A nanobody against a DUF2845 domain-containing protein

The starting design is a 124-residue nanobody that sits against a DUF2845 domain-containing protein from Colwelliaceae, meeting its strands and loops through CDR2 and CDR3. All structures described here are computed, and each effect comes from comparing predicted interfaces, with nothing measured.

Target: MMKYTLVTLCVLALWTESIAAAERERATIRCKGGHVRGGMEKFKVMSICGTPLDSDVVSGADQVKVEKLLYKLKKSPSAPLIIFTFKGGRLFSIVESS

Starting nanobody: QVKLEESGGGSVQTGGSLRLTCAASGRTSSIDVMGWFRQAPGKEREFVSGIFLDDGFTGYADSVKGRFTISRDNAKNTVDLQMNSLKPEDTAIYYCAAALDAIWFDDPDDYDYWGQGTQVTVSS

In silico complex, binder last:
Amino acid sequence: MMKYTLVTLCVLALWTESIAAAERERATIRCKGGHVRGGMEKFKVMSICGTPLDSDVVSGADQVKVEKLLYKLKKSPSAPLIIFTFKGGRLFSIVESS
Amino acid sequence: QVKLEESGGGSVQTGGSLRLTCAASGRTSSIDVMGWFRQAPGKEREFVSGIFLDDGFTGYADSVKGRFTISRDNAKNTVDLQMNSLKPEDTAIYYCAAALDAIWFDDPDDYDYWGQGTQVTVSS
């Protein structure tokens, strides 16, 4: 039991550490349909940025819904991936992942 | 292929105003974003303000909001930074920068071209 708990914490810590080290949080971002900023509703963001590459729901029914949308907003093969995180249907963070 | 030249720096007392101008030349139609950064002695270069040239969308560092205004002049290929209510903390070398392919404006690593800088000094 403790062994699996430690492994889970290490994975989460490594994942969080990798995001912090390889990723950068942004206040705003430009999509084709306009500019995106914190507090926007999920459907508004999708109308501005189009269809995401991938999406994920990371919380259950008893908690505030957390959703992640994955985008690539530049055409360049080296362009960063953009992760939008929504809490309660509102944009909480914009993260550049390389 | 893009050259940036800053002007308008100088010395002013606390509470004063200065207007910086960045003139772009060369292949200016390829520029997505122009921005202002500043660097005080012993500190890292920091974002001050930025503007998307196609639609005029602007952004500001929290430390300058309400005091500084960025604007563009498409006919002159210039971007200005109007700096009001200046404080000693605003003392720095101010740099104009341009990015060719940008989706934000607040990271110096995303900028492709830089001016030589202009000194702004705010005395007590």
């Amino acid at each position: 039991m403790m062994k699996y708990t430690l492994v889970t914490l290490c994975v989460l810590a490594l994942w969080t550490e990798s995001i912090a080290a390889a990723e950068r949080e942004r206040a705003t971002i430009r999509c084709k349909g306009g500019h995106v900023r914190g507090g926007m509703e999920k459907f508004k963001v999708m109308s501005i940025c189009g269809t995401p590459l991938d999406s994920d729901v990371v919380s259950g029914a008893d908690q505030v819904k957390v959703e992640k949308l994955l985008y690539k907003l530049k055409k360049s093969p080296s362009a960063p991936l953009i992760i939008f995180t929504f809490k309660g249907g509102r944009l909480f963070s914009i993260v550049e992942s390389s | 292929q893009v050259k940036l030249e800053e002007s308008g720096g100088g010395s002013v007392q606390t509470g004063g105003s200065l207007r910086l101008t960045c003139a772009a030349s060369g292949r200016t139609s390829s520029i997505d974003v122009m921005g202002w950064f500043r660097q005080a002695p012993g500190k890292e270069r920091e974002f001050v303000s930025g503007i998307f040239l196609d639609d005029g969308f602007t952004g500001y560092a929290d430390s300058v909001k309400g005091r500084f205004t960025i604007s563009r002049d498409n006919a002159k290929n210039t971007v200005d930074l109007q700096m009001n209510s200046l404080k000693p903390e605003d003392t720095a070398i101010y740099y104009c920068a341009a990015a060719l392919d940008a989706i934000w404006f607040d990271d110096p690593d995303d900028y492709d071209y830089w001016g030589q800088g202009t000194q702004v000094t705010v005395s007590s």

Residues are numbered sequentially along each chain, not by an antibody scheme. In CDR2, F52 lies against target R30 and H35, D54 forms a salt bridge with R30, and D55 and F57 meet H35. In CDR3, D101 touches target K74, while I103 and W104 cover a largely nonpolar patch around target I29 and I82. Binder D106 pairs with target R26, and binder D107 with R24 and R26. Each variant is made from, and compared with, the best design so far, called the template.

The CDR3 mutation I103V is predicted to be advantageous. Isoleucine touches target I29, L73, K74 and I82, and shares a backbone hydrogen bond with R30. Valine, also branched but one carbon smaller, keeps all of this except the I82 contact. Elsewhere, binder D32 gains a salt bridge with target K75, and binder D101 reaches K75 and the S76 backbone. The smaller side chain may let the loop settle more comfortably. This variant becomes the template.

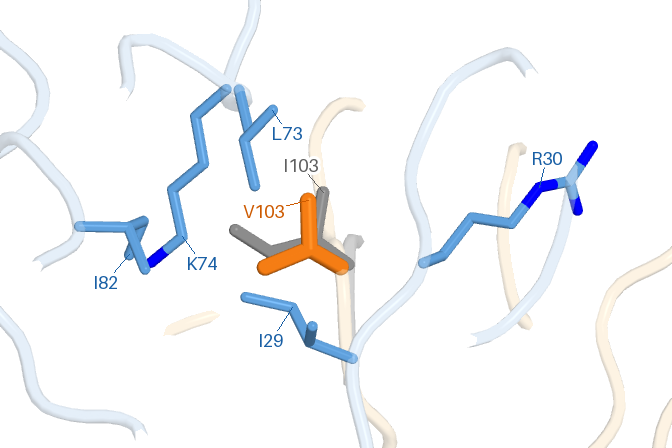
I103V is shown with the old side chain in gray, the new one in orange, and target I29, R30, L73, K74 and I82 in blue. In every panel, a dashed line is a polar contact in that particular model; the discussion ignores those that don't recur across predictions.

With D55I, in CDR2, the modelled interface deteriorates sharply. The template's aspartate forms a salt bridge with target R30 and a hydrogen bond with H35. The isoleucine side chain can make neither, and the nanobody can no longer be placed reliably.

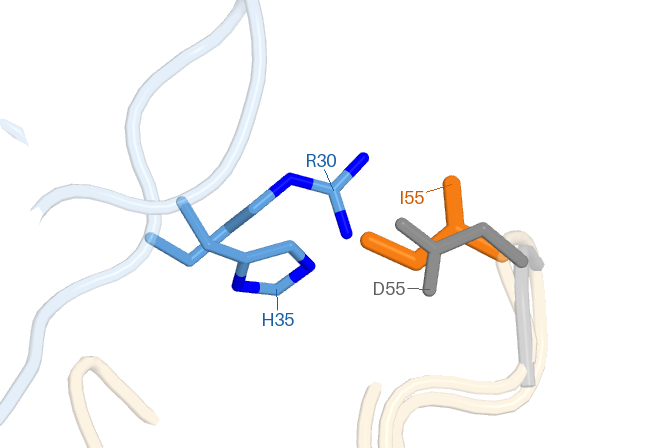
D55I is laid onto the template's pose beside target R30 and H35.

D101P, in CDR3, is predicted to be very damaging. The aspartate rests against target K74 and K75 and hydrogen-bonds to the backbone of K75 and S76. Proline removes the carboxylate and the backbone amide hydrogen while constraining the loop. No dependable binding mode emerges, so this variant alone cannot separate those effects.

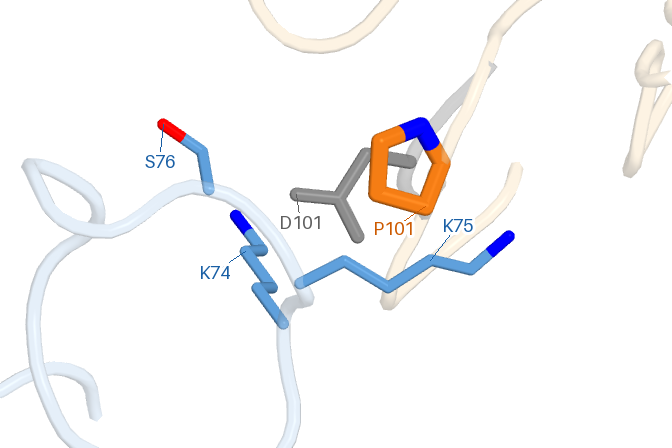
D101P is superimposed on the template's pose near target K74, K75 and S76.

The calculation strongly disfavors D55L. Leucine is closer in shape to aspartate than isoleucine is, yet it also leaves the nanobody's position uncertain. Together, these mutations suggest that target R30 and H35 need a polar, probably acidic, partner here.

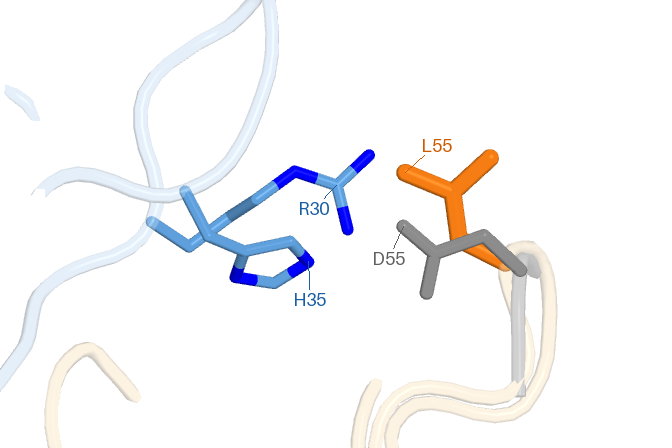
D55L is overlaid on the template's pose with target R30 and H35.

D110E, later in CDR3, is predicted to destabilize the complex. Both acids form a salt bridge with target K74, and both lie near the like charge of target E96. The contacts therefore do not explain the decline, although the longer, more flexible glutamate may be harder to hold in place.

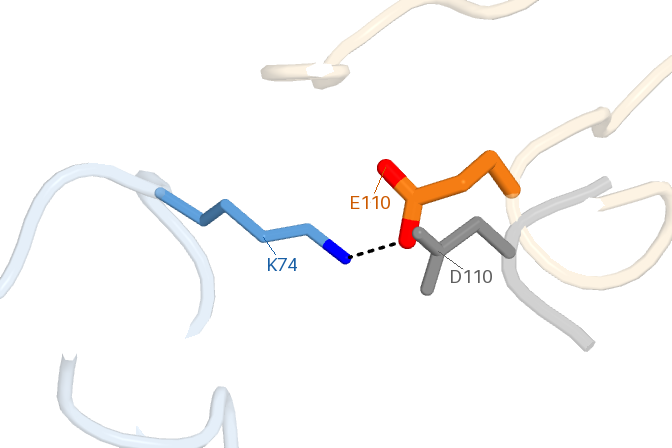
D110E is shown next to target K74.

F57L, in CDR2, is predicted to be highly damaging. Phenylalanine lies against target H35, whereas the leucine variant finds no convincing orientation on the target. As both side chains are hydrophobic, the likely difference is the broad, flat ring, which suits contact with a histidine.

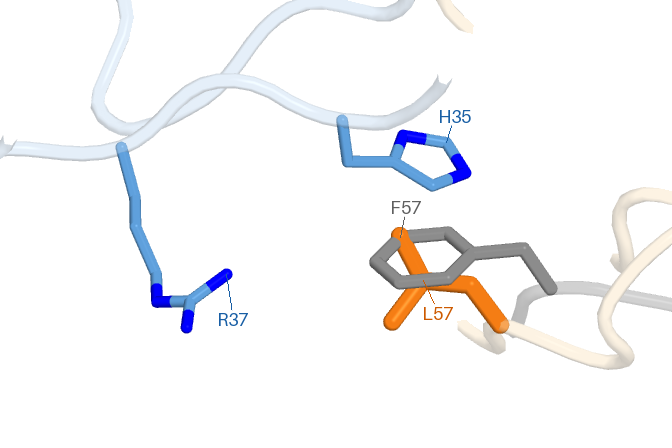
F57L is shown with target H35 and R37.

On introducing D110S, the modelled interface deteriorates markedly. Serine only grazes target K74, where aspartate forms a salt bridge, and a new contact between binder F57 and target R37 does not compensate. Since glutamate costs less than serine, the negative charge seems worth keeping despite the nearby target E96.

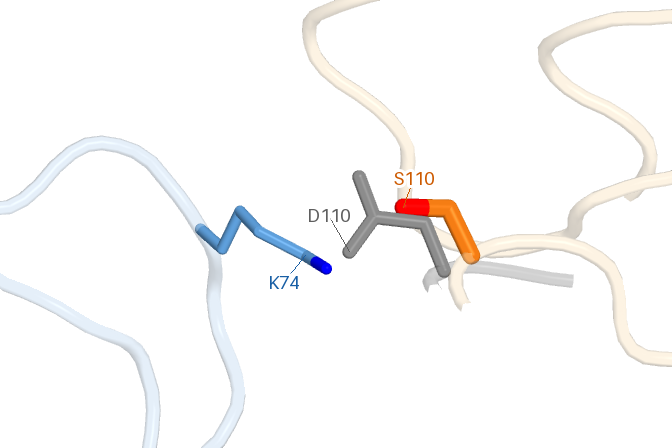
D110S is drawn alongside target K74.

The CDR2 mutation F52W is disfavored by the calculation. Tryptophan touches target R30 and H35 just as phenylalanine does, so its larger ring finds no new partner. Meanwhile, binder D32 loses its salt bridge with target K75, and binder D110 is no longer close to target E96. The added bulk may nudge the nanobody out of register.

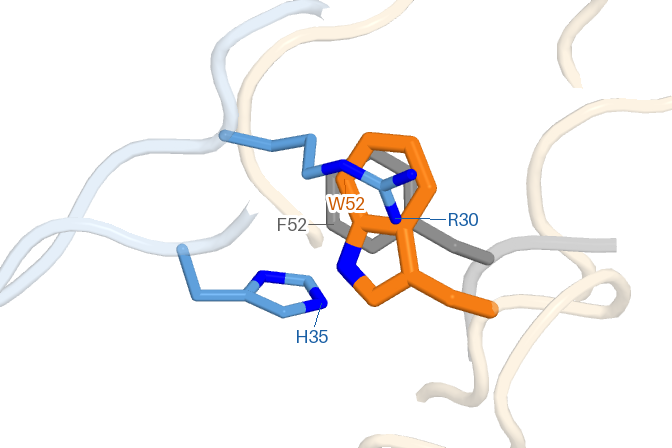
F52W is shown beside target R30 and H35.

D107Y, in CDR3, is predicted to stabilize the complex. In the template, aspartate pairs with target R26 but also sits near the negative charge of E96. Tyrosine gives up that salt bridge, lies against target R24 and R26, and hydrogen-bonds to the E25 backbone. An aromatic ring is a good partner for arginine, and removing the acid plausibly relieves repulsion as well.

The change also reaches other parts of the interface. Binder F57 gains contacts with target T28 and R37. Binder D101 exchanges its packing against target K74 and its bond to the K75 backbone for a salt bridge with K74, while the bridge from binder D32 to K75 disappears. The variant, carrying I103V and D107Y, becomes the template.

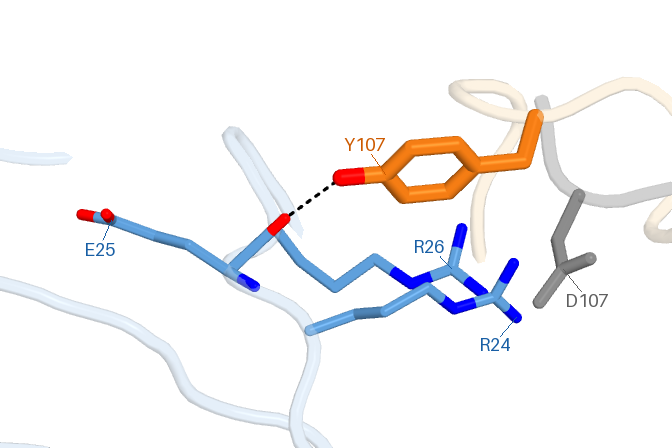
D107Y is shown with target R24, E25 and R26.

At the neighboring position, D106Y is predicted to destabilize the complex severely. Aspartate lies against target R26, forms a salt bridge with it and hydrogen-bonds to the A27 backbone. Tyrosine replaces these with a hydrogen bond to target T28. Among other rearrangements, binder Y107 loses its bond to the target E25 backbone, and binder W104 leaves target P80. The same exchange of acid for aromatic thus has opposite effects at adjacent positions.

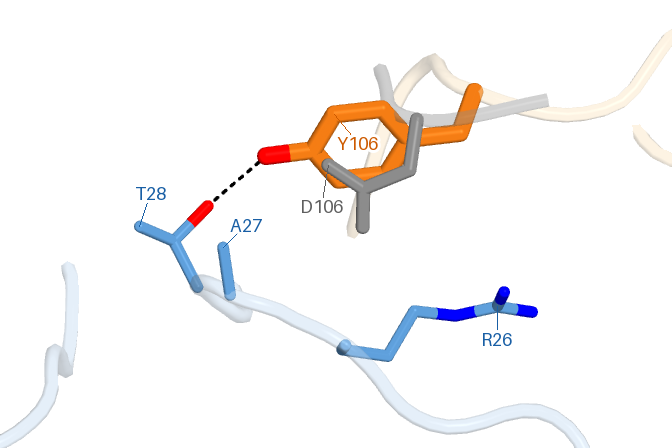
D106Y is drawn with target R26, A27 and T28.

D106I is strongly disfavored by the calculation. Isoleucine keeps no consistent contact with the target, and binder F57 loses target T28 and R37, although binder D101 regains contact with target K75. Both replacements suggest that position 106 needs a compact acid able to engage target R26 and the adjoining backbone together.

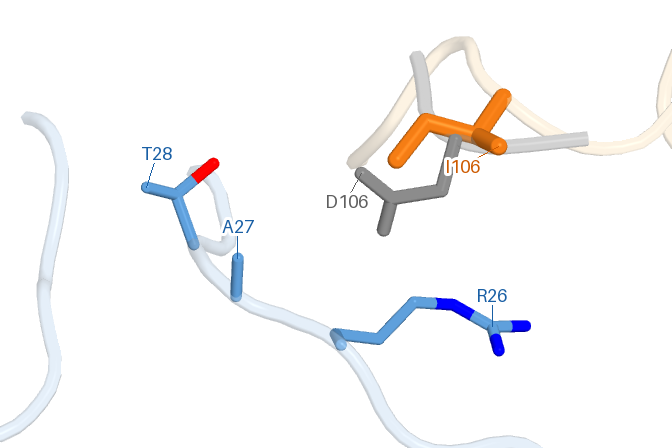
D106I is shown near target R26, A27 and T28.

For F52L, in CDR2, the prediction is a large deterioration of the interface. Without the ring that rests on target R30 and H35, the nanobody has no well-defined placement. Given the milder penalty for tryptophan, this site appears to want an aromatic side chain, with phenylalanine the better size.

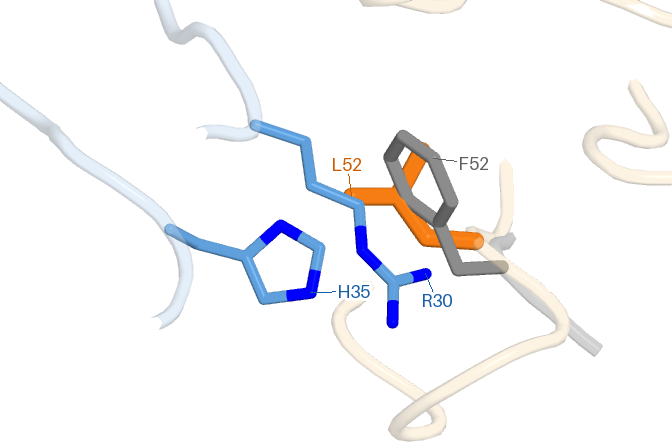
F52L is laid onto the template's pose beside target R30 and H35.

D101S is predicted to be tolerated, leaving the interface about as good as before. The salt bridge with target K74 gives way to a glancing contact from serine. That charge pair evidently contributes little, which suggests that proline's penalty on the earlier template comes mainly from its backbone constraints. With no clear gain, the template keeps D101.

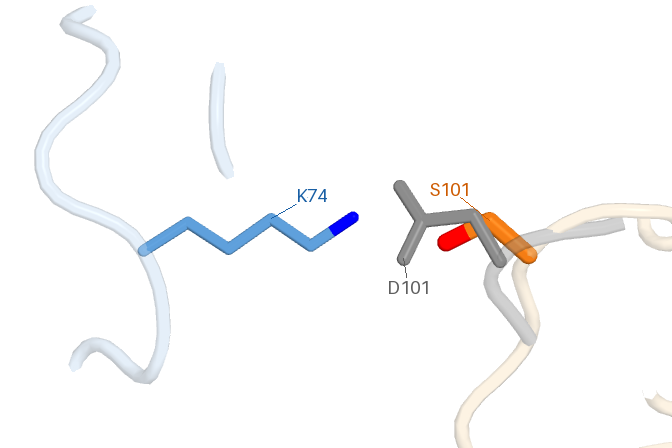
D101S is shown next to target K74.

The CDR3 mutation F105L is predicted to be severely damaging. Phenylalanine only brushes target T28, yet with leucine no trustworthy complex is obtained. So marginal a contact does not explain the result. The ring may instead support the conformation of CDR3, positioning its neighbors W104 and D106.

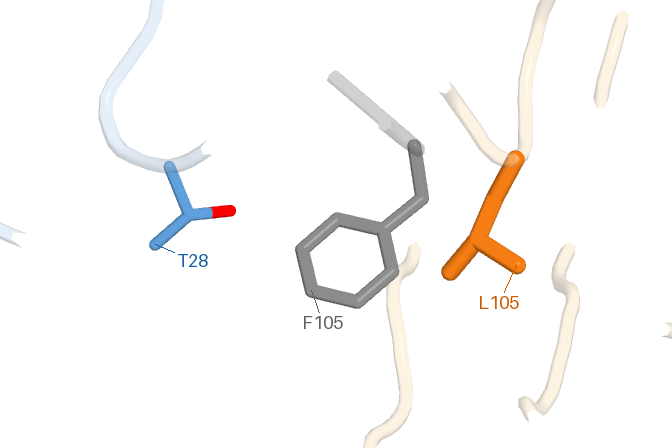
F105L is drawn beside target T28.

With L53W, in CDR2, the modelled interface deteriorates. Neither residue makes lasting contact with the target, so the effect is presumably indirect. Binder V103 gains a contact with target K74, but binder D101 loses its salt bridge to that lysine and binder W104 loses target P80.

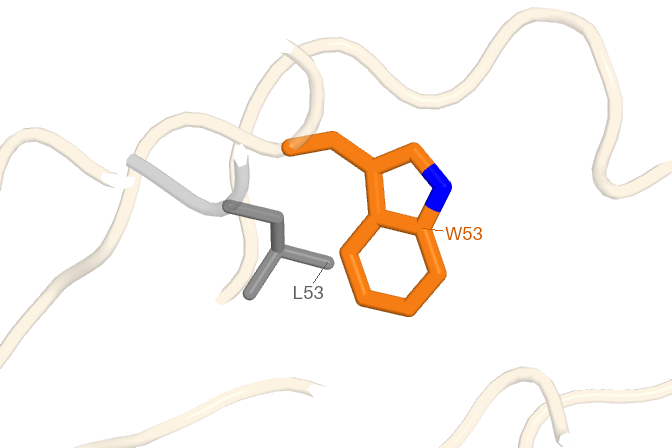
L53W is shown with no target residue close enough to be drawn.

D109Y, in CDR3, is predicted to destabilize the complex greatly. Aspartate forms a salt bridge with target R24, and with tyrosine the binding orientation becomes uncertain. Binder Y107 already lies against this arginine, which may be better served by a counter-charge than by another bulky ring.

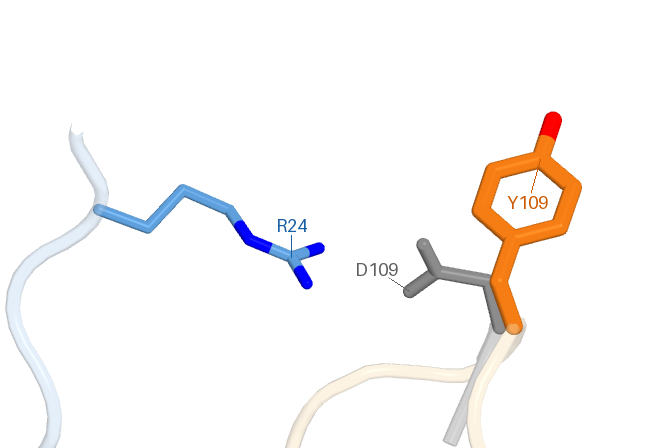
D109Y is overlaid on the template's pose near target R24.

The calculation heavily disfavors Y107R. Arginine forms a salt bridge with target E96 but abandons the tyrosine's contacts with R24, E25 and R26. The whole pose shifts, and among other changes binder D106 loses its bond to the target A27 backbone. A positive charge is probably unwelcome beside the target's arginines, even with an acid within reach.

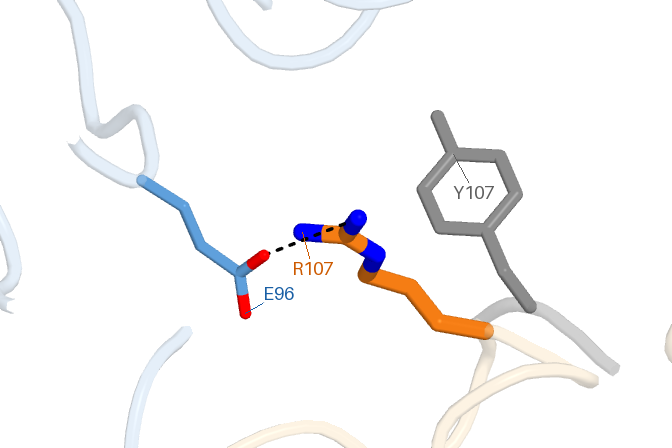
Y107R is shown with target E96, the old binder being laid onto the new pose.

Y107Q is predicted to be damaging. Glutamine still touches target R26 but loses R24 and the hydrogen bond to the E25 backbone, and binder F57 parts from target T28 and R37. Its penalty is smaller than that of arginine, consistent with its lack of charge. Neutrality alone does not reproduce the effect of tyrosine, whose ring and reach both seem to matter.

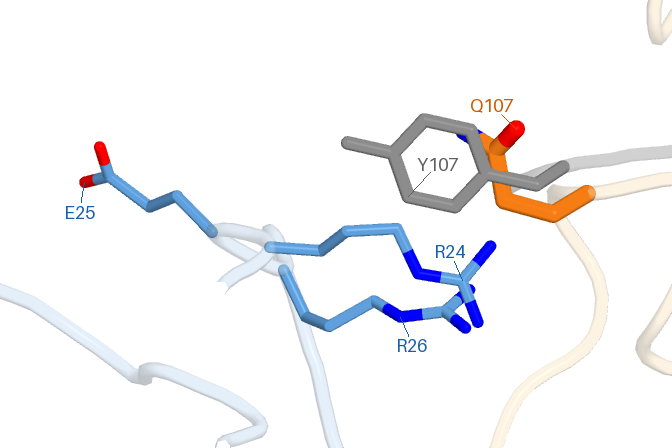
Y107Q is shown with target R24, E25 and R26.

The best design overall carries I103V and D107Y. The calculation favors it over the starting nanobody by a wide margin, although its interface is predicted with only moderate confidence and real binding remains unknown.

Final nanobody: QVKLEESGGGSVQTGGSLRLTCAASGRTSSIDVMGWFRQAPGKEREFVSGIFLDDGFTGYADSVKGRFTISRDNAKNTVDLQMNSLKPEDTAIYYCAAALDAVWFDYPDDYDYWGQGTQVTVSS

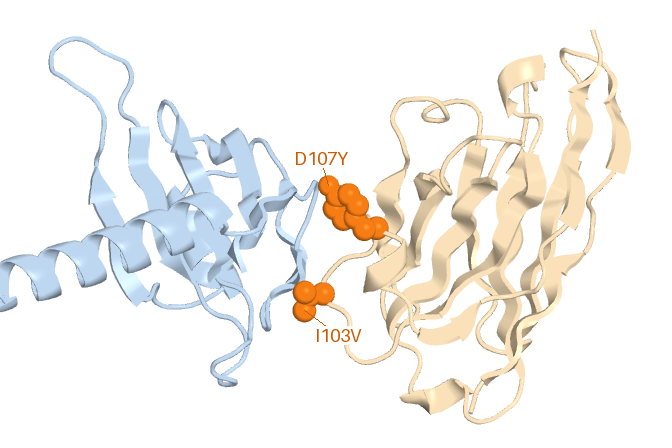
The whole final complex is shown with the target in pale blue, the binder in pale orange, and the side chains that differ from the start as orange spheres.

For this arginine-rich target surface, the predictions favor a mixture of short acids and aromatic rings, each in a particular place. In CDR2, they favor phenylalanine at 52 and 57 and aspartate at 55, around target R30 and H35. In CDR3, they favor a small branched valine at 103 against target I29, aspartate at 106 for target R26, tyrosine at 107 across R24 and R26, and aspartate at 109 for R24. Aspartate is also preferred at 110, which pairs with target R26 in the final model, and phenylalanine at 105, probably for loop support. Position 101 accepts either aspartate or serine. Binder D54, W104 and T58, whose backbone bonds to target R37, also take part in the final interface, but their side chains remain untested.

The predictions disfavor hydrophobic or aromatic replacements for the acids at 55, 106 and 109, leucine in place of the phenylalanines, tryptophan at 52 or 53, proline at 101, and arginine or glutamine at 107. They favor keeping the acids that engage the target's arginines, except at 107, where an acid also approaches target E96 and tyrosine is the better modelled fit.